The target is a bacterial carrier domain-containing protein.

Target sequence: MMIEVEKVIDVIVTVGRLPAAIKPDDDIYDAGFSSVRALQLLTELEDRFNVALPDDRFSVARTPRALSSLIQELAP

Starting nanobody, numbered sequentially along the chain: EVQLVESGGGVVQPGGSLRLSCVASRISLTNSVVAWYRQTPGNQRDWLATIFEDDGTNYADSVKGRFTVSRDNAKNTVYLQMNSLRPEDTALYYCRDLTNGYWGQGTLVTVSS

All structures and binding outcomes here are computed predictions, and none has been measured.

In the first round, Phe52→Leu + Arg96→Tyr is predicted to be roughly binding-neutral. Originally, CDR2's Phe52 rests against target Arg17, while CDR3's Arg96 touches target Glu6 and forms a salt bridge with Asp10. The variant docks differently, with Leu52 grazing target Gly32 and Tyr96 against Pro19, so it says little about the original site. The starting design remains the current lead.

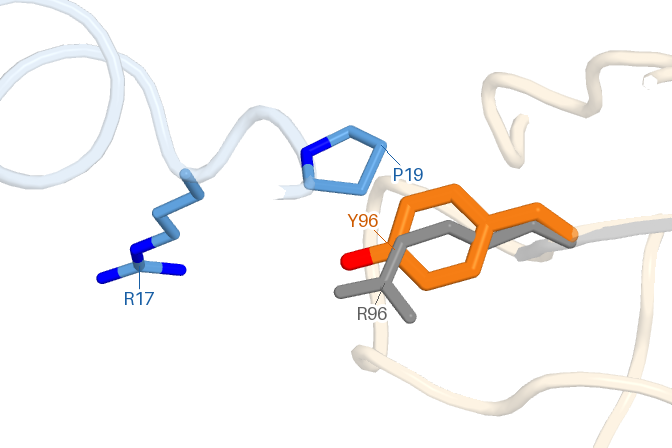
Arg96→Tyr near target Arg17 and Pro19, with the old binder overlaid on the new pose (old side chain gray, new orange, target blue). Here and below, any dashes link polar atoms that lie close in one sampled model; the description keeps to bonds found in a majority of the models.

With Arg96→Ala + Leu98→Ile in CDR3, predicted binding is sharply down. Both original residues contact target Asp10, and the variant has no reliable docking. Losing the positive charge beside this acidic helix is a plausible cause, though isoleucine's different branching may contribute.

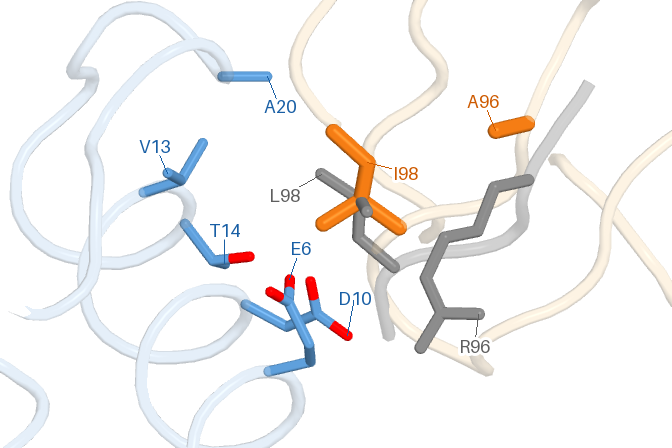
Leu98→Ile and Arg96→Ala with target Glu6, Asp10, Val13 and Thr14.

Once Val33→Glu + Leu98→Tyr is introduced, the nanobody is expected to bind much more weakly. CDR1's Val33 normally lies against target Thr14, and Leu98 against Asp10. No convincing complex emerges, perhaps because added charge and bulk disrupt these compact contacts.

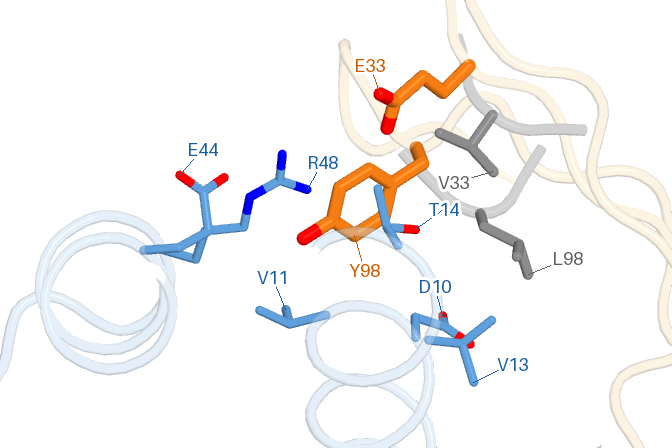
Leu98→Tyr and Val33→Glu with target Asp10, Val13, Thr14 and Arg48.

Gly56→Tyr + Thr99→Lys helps predicted binding, and this variant becomes the current lead. In CDR2, Gly56 only brushes target Arg17, whereas tyrosine lays a ring against it, a favorable partner for arginine. CDR3's Lys99 keeps the backbone hydrogen bond to target Arg48. Phe52 also gains contact with target Val13, and Leu98 with Thr14. Neither replacement is tested alone, so the credit is shared.

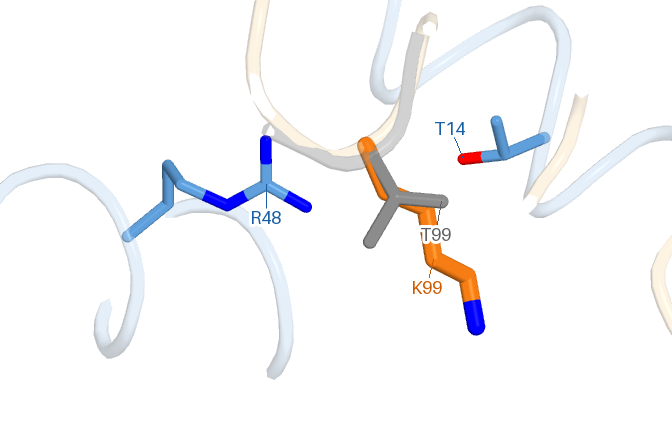
Thr99→Lys with target Thr14 and Arg48.

For Phe52→Leu + Arg96→Asp, computed binding falls far below that of the current lead. There, Phe52 covers target Val13 and Arg17, and Arg96 forms salt bridges with Glu6 and Asp10. The variant cannot be placed reliably. Aspartate would likely repel those acids, while leucine offers less surface than the ring.

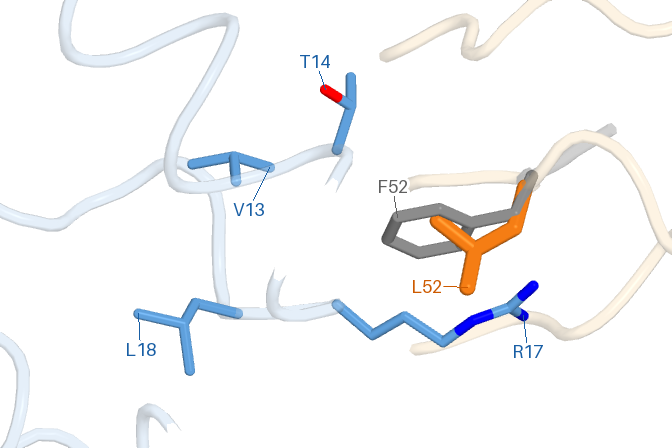
Phe52→Leu overlaid on the earlier pose, near target Val13 and Arg17.

Phe52→Ser + Asp54→Tyr is expected to make a much weaker binder. These CDR2 replacements remove the ring against target Arg17 and the carboxylate that pairs with its charge, which may explain why no dependable pose is found.

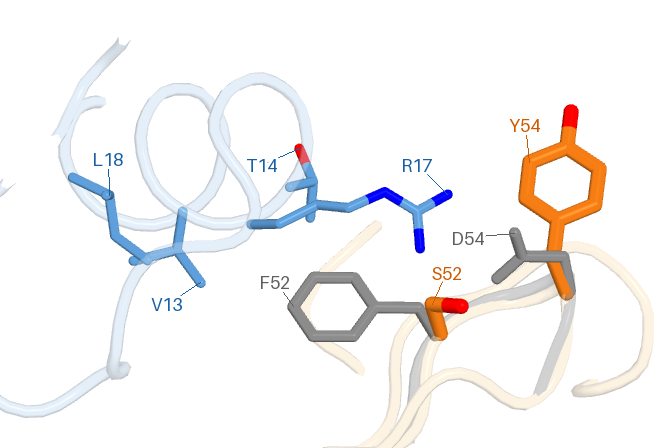
Phe52→Ser and Asp54→Tyr overlaid on the earlier pose, near target Val13 and Arg17.

Phe52→Tyr + Glu53→Ser, also in CDR2, strongly hinders modelled binding. Tyr52 hydrogen-bonds to the backbone of target Val13 and touches Thr14 and Arg17, while Ser53 gives up glutamate's marginal contact with Arg17. Binder Leu98 loses its hold on Val13 and Thr14, suggesting that the new hydrogen bond comes at the expense of neighboring packing.

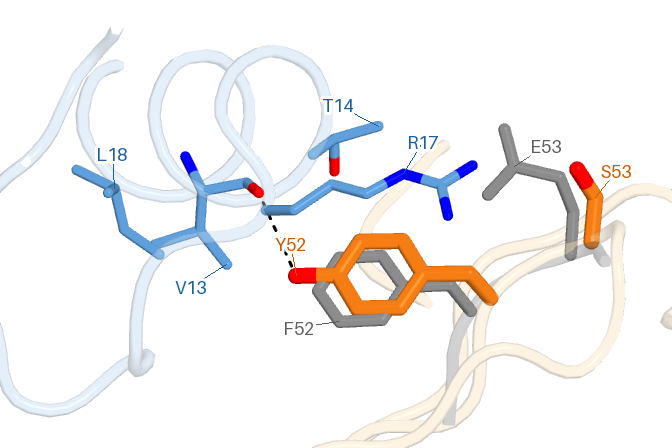
Phe52→Tyr and Glu53→Ser with target Val13, Thr14 and Arg17.

Predicted binding drops steeply with Phe52→Ile + Asn58→Val, and the docking is uncertain. Isoleucine lacks the flat face that meets target Val13 and Arg17. Valine's side chain cannot reproduce the hydrogen bond from CDR2's Asn58 to the Arg17 backbone.

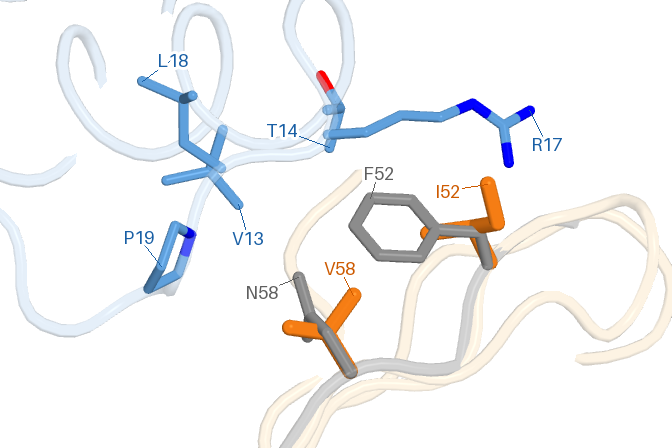
Phe52→Ile and Asn58→Val overlaid on the earlier pose, near target Val13, Arg17 and Pro19.

Asn58→Asp + Leu98→Phe yields a weaker binder in the prediction. Asp58, which lacks asparagine's amide donor, loses the bond to target Arg17 and merely skims Pro19. Phe98 retains leucine's contacts with target Asp10 and Val13 but trades Thr14 for Ala20. Either shift could be responsible.

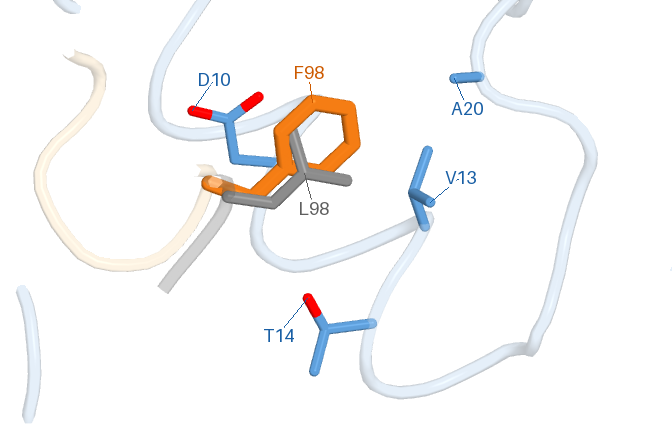
Leu98→Phe with target Asp10, Val13, Thr14 and Ala20.

Asn58→Gly + Arg96→Lys is computed to be about binding-neutral, and the current lead stays. Lys96 preserves the salt bridges to target Glu6 and Asp10. Gly58 makes no lasting contact, and binder Phe52 and Leu98 slip off target Val13. The Asn58 hydrogen bond thus appears dispensable, at least alongside lysine.

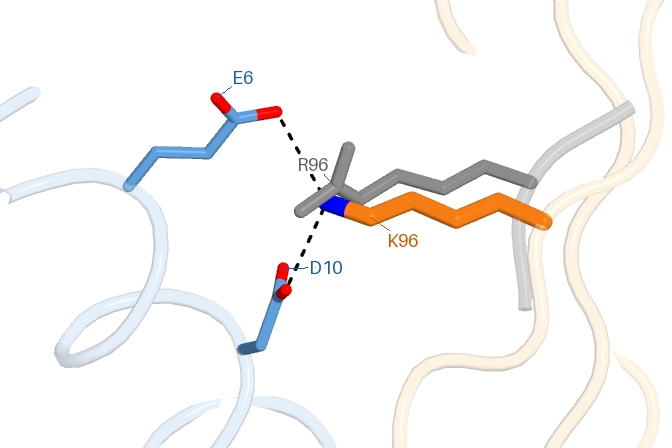
Arg96→Lys with target Glu6 and Asp10.

With Phe52→Glu + Lys99→Tyr, expected binding is far down, and no credible pose forms. Glutamate might complement target Arg17, but it removes the nonpolar surface facing Val13. Lys99 binds target Arg48 through its backbone, so the old contacts do not reveal tyrosine's effect.

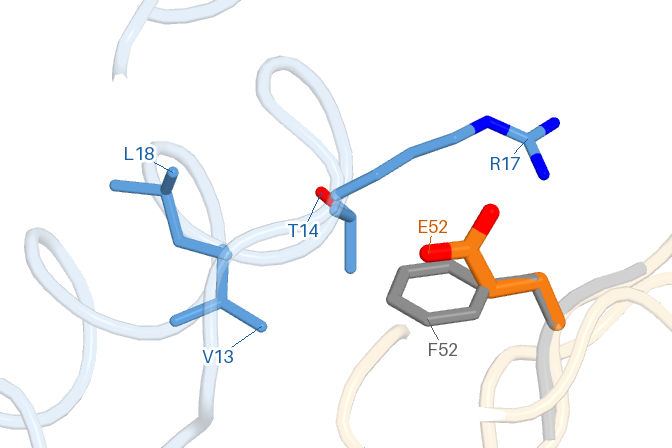
Phe52→Glu overlaid on the earlier pose, near target Val13 and Arg17.

Once Phe52→Trp + Arg96→Lys is introduced, the nanobody is predicted to bind more tightly, and it becomes the current lead. Trp52 keeps target Val13 and Arg17, extends onto Thr14 and hydrogen-bonds to that residue's backbone. Lys96 maintains the salt bridges to Glu6 and Asp10, although Leu98 loses Val13. The larger ring and its NH donor offer a plausible explanation, but this round does not separate the replacements.

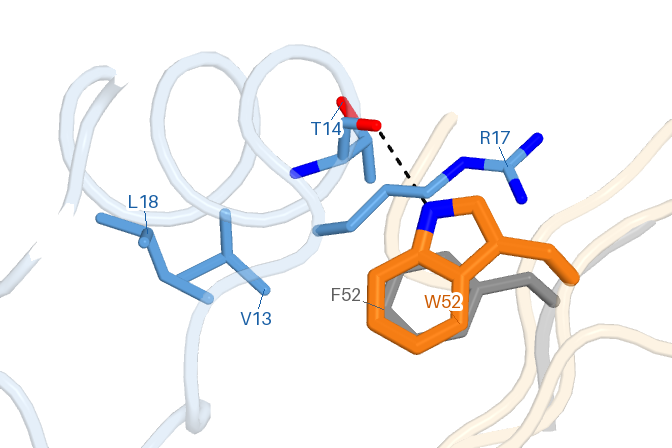
Phe52→Trp with target Val13, Thr14 and Arg17.

Asp54→Thr + Leu98→Asp severely hinders predicted binding and leaves the pose unresolved. Threonine cannot maintain the salt bridge to target Arg17. Where Leu98 lies against target Asp10 and Thr14, aspartate would probably set like charges side by side.

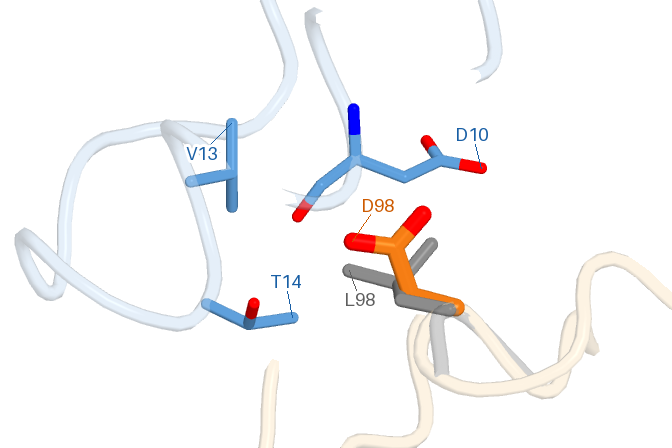
Leu98→Asp overlaid on the earlier pose, near target Asp10, Val13 and Thr14.

For Trp52→Tyr + Leu98→Asn, modelled binding is down by a wide margin. Tyr52 still touches target Thr14 and Arg17, but its backbone partner is Val13 rather than Thr14. Polar Asn98 only skirts target Asp10, Val13 and Thr14. A new salt bridge from binder Glu53 to Arg17 apparently cannot offset the looser packing.

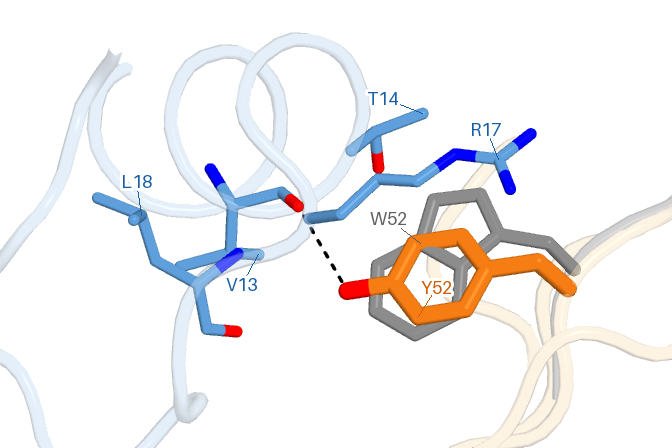
Trp52→Tyr with target Val13, Thr14 and Arg17.

Asn58→Ile + Leu98→Tyr gives a far weaker predicted binder. Ile58 exchanges the hydrogen bond to target Arg17 for contact with Leu18 and Pro19, while Tyr98 keeps Asp10 and Thr14. Elsewhere, framework Trp47 loses target Ala21, Trp52 loses Val13, and Lys96 loses its salt bridge to Glu6. The new side chains may be nudging the binder out of position.

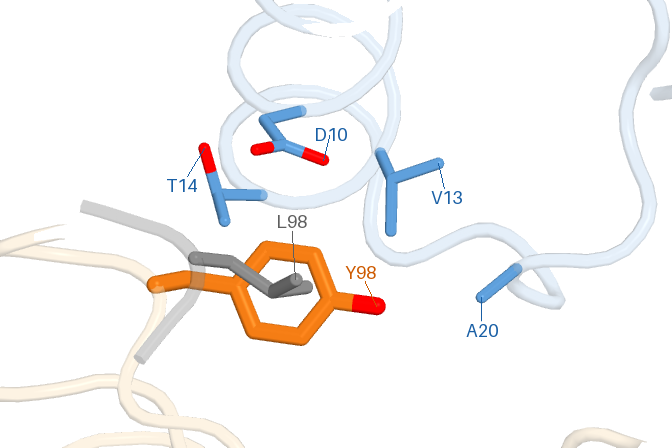
Leu98→Tyr with target Asp10, Val13, Thr14 and Ala20.

In CDR2, Thr50→Gly + Tyr56→Val greatly hinders computed binding. Gly50 drops threonine's light touch on target Ala20, Val56 hardly reaches Arg17, and binder Trp47 loses Ala21. This is consistent with a useful role for the Tyr56 ring, though glycine may also loosen the local structure.

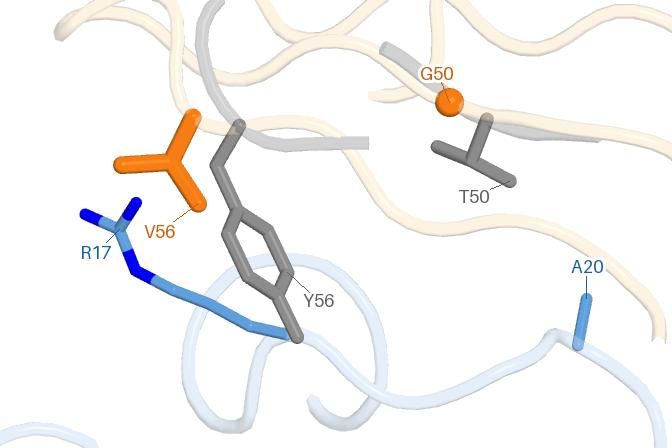
Tyr56→Val and Thr50→Gly with target Arg17 and Ala20.

With Asp54→Tyr + Asn58→Pro, predicted binding is sharply down, and no trustworthy docking remains. The replacements remove the salt bridge to target Arg17 and the hydrogen bond to its backbone. Proline may additionally distort CDR2.

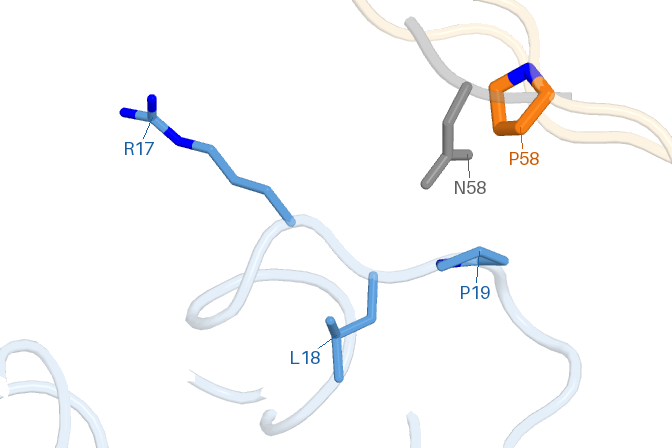
Asn58→Pro with target Arg17, Leu18 and Pro19.

The best design overall carries Phe52→Trp + Gly56→Tyr + Arg96→Lys + Thr99→Lys. It is predicted to bind far better than the starting nanobody, with moderate confidence in the modelled interface.

Final sequence: EVQLVESGGGVVQPGGSLRLSCVASRISLTNSVVAWYRQTPGNQRDWLATIWEDDYTNYADSVKGRFTVSRDNAKNTVYLQMNSLRPEDTALYYCKDLKNGYWGQGTLVTVSS

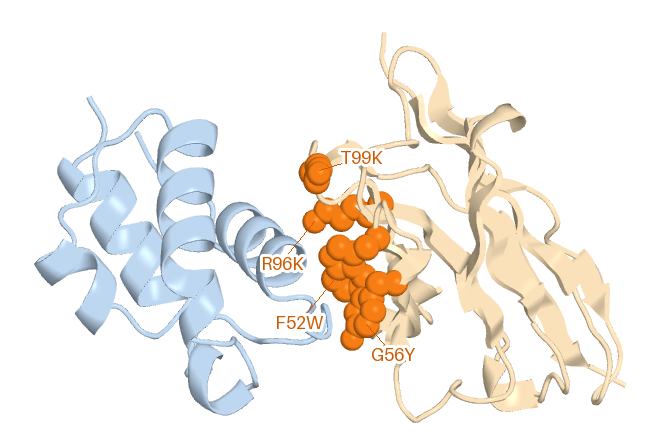
The final complex, with the target pale blue, the binder pale orange and the changed side chains as orange spheres.

On this target, the predictions favor surrounding Arg17 with CDR2 side chains: binder Trp52, which also reaches target Val13 and Thr14, an aromatic ring at 56, and aspartate at 54. In CDR3, they favor lysine or arginine at 96 facing target Glu6 and Asp10, and leucine at 98 against Asp10 and Thr14. Binder Lys99 holds target Arg48 through its backbone, so its side-chain preference is unclear. Binder Val33 meets target Thr14, and Trp47, never varied, covers the Pro19–Ala21 loop. Position 58 suits asparagine, which bonds to the Arg17 backbone, and may tolerate glycine.

The predictions disfavor tyrosine or nonaromatic residues at 52 in this pose, loss of the acid at 54, an acid at 96, and polar or aromatic residues at 98. Branched residues, aspartate and proline at 58 also appear only in designs predicted to be weaker. Because every replacement is tested in a pair, these single-position preferences remain inferences.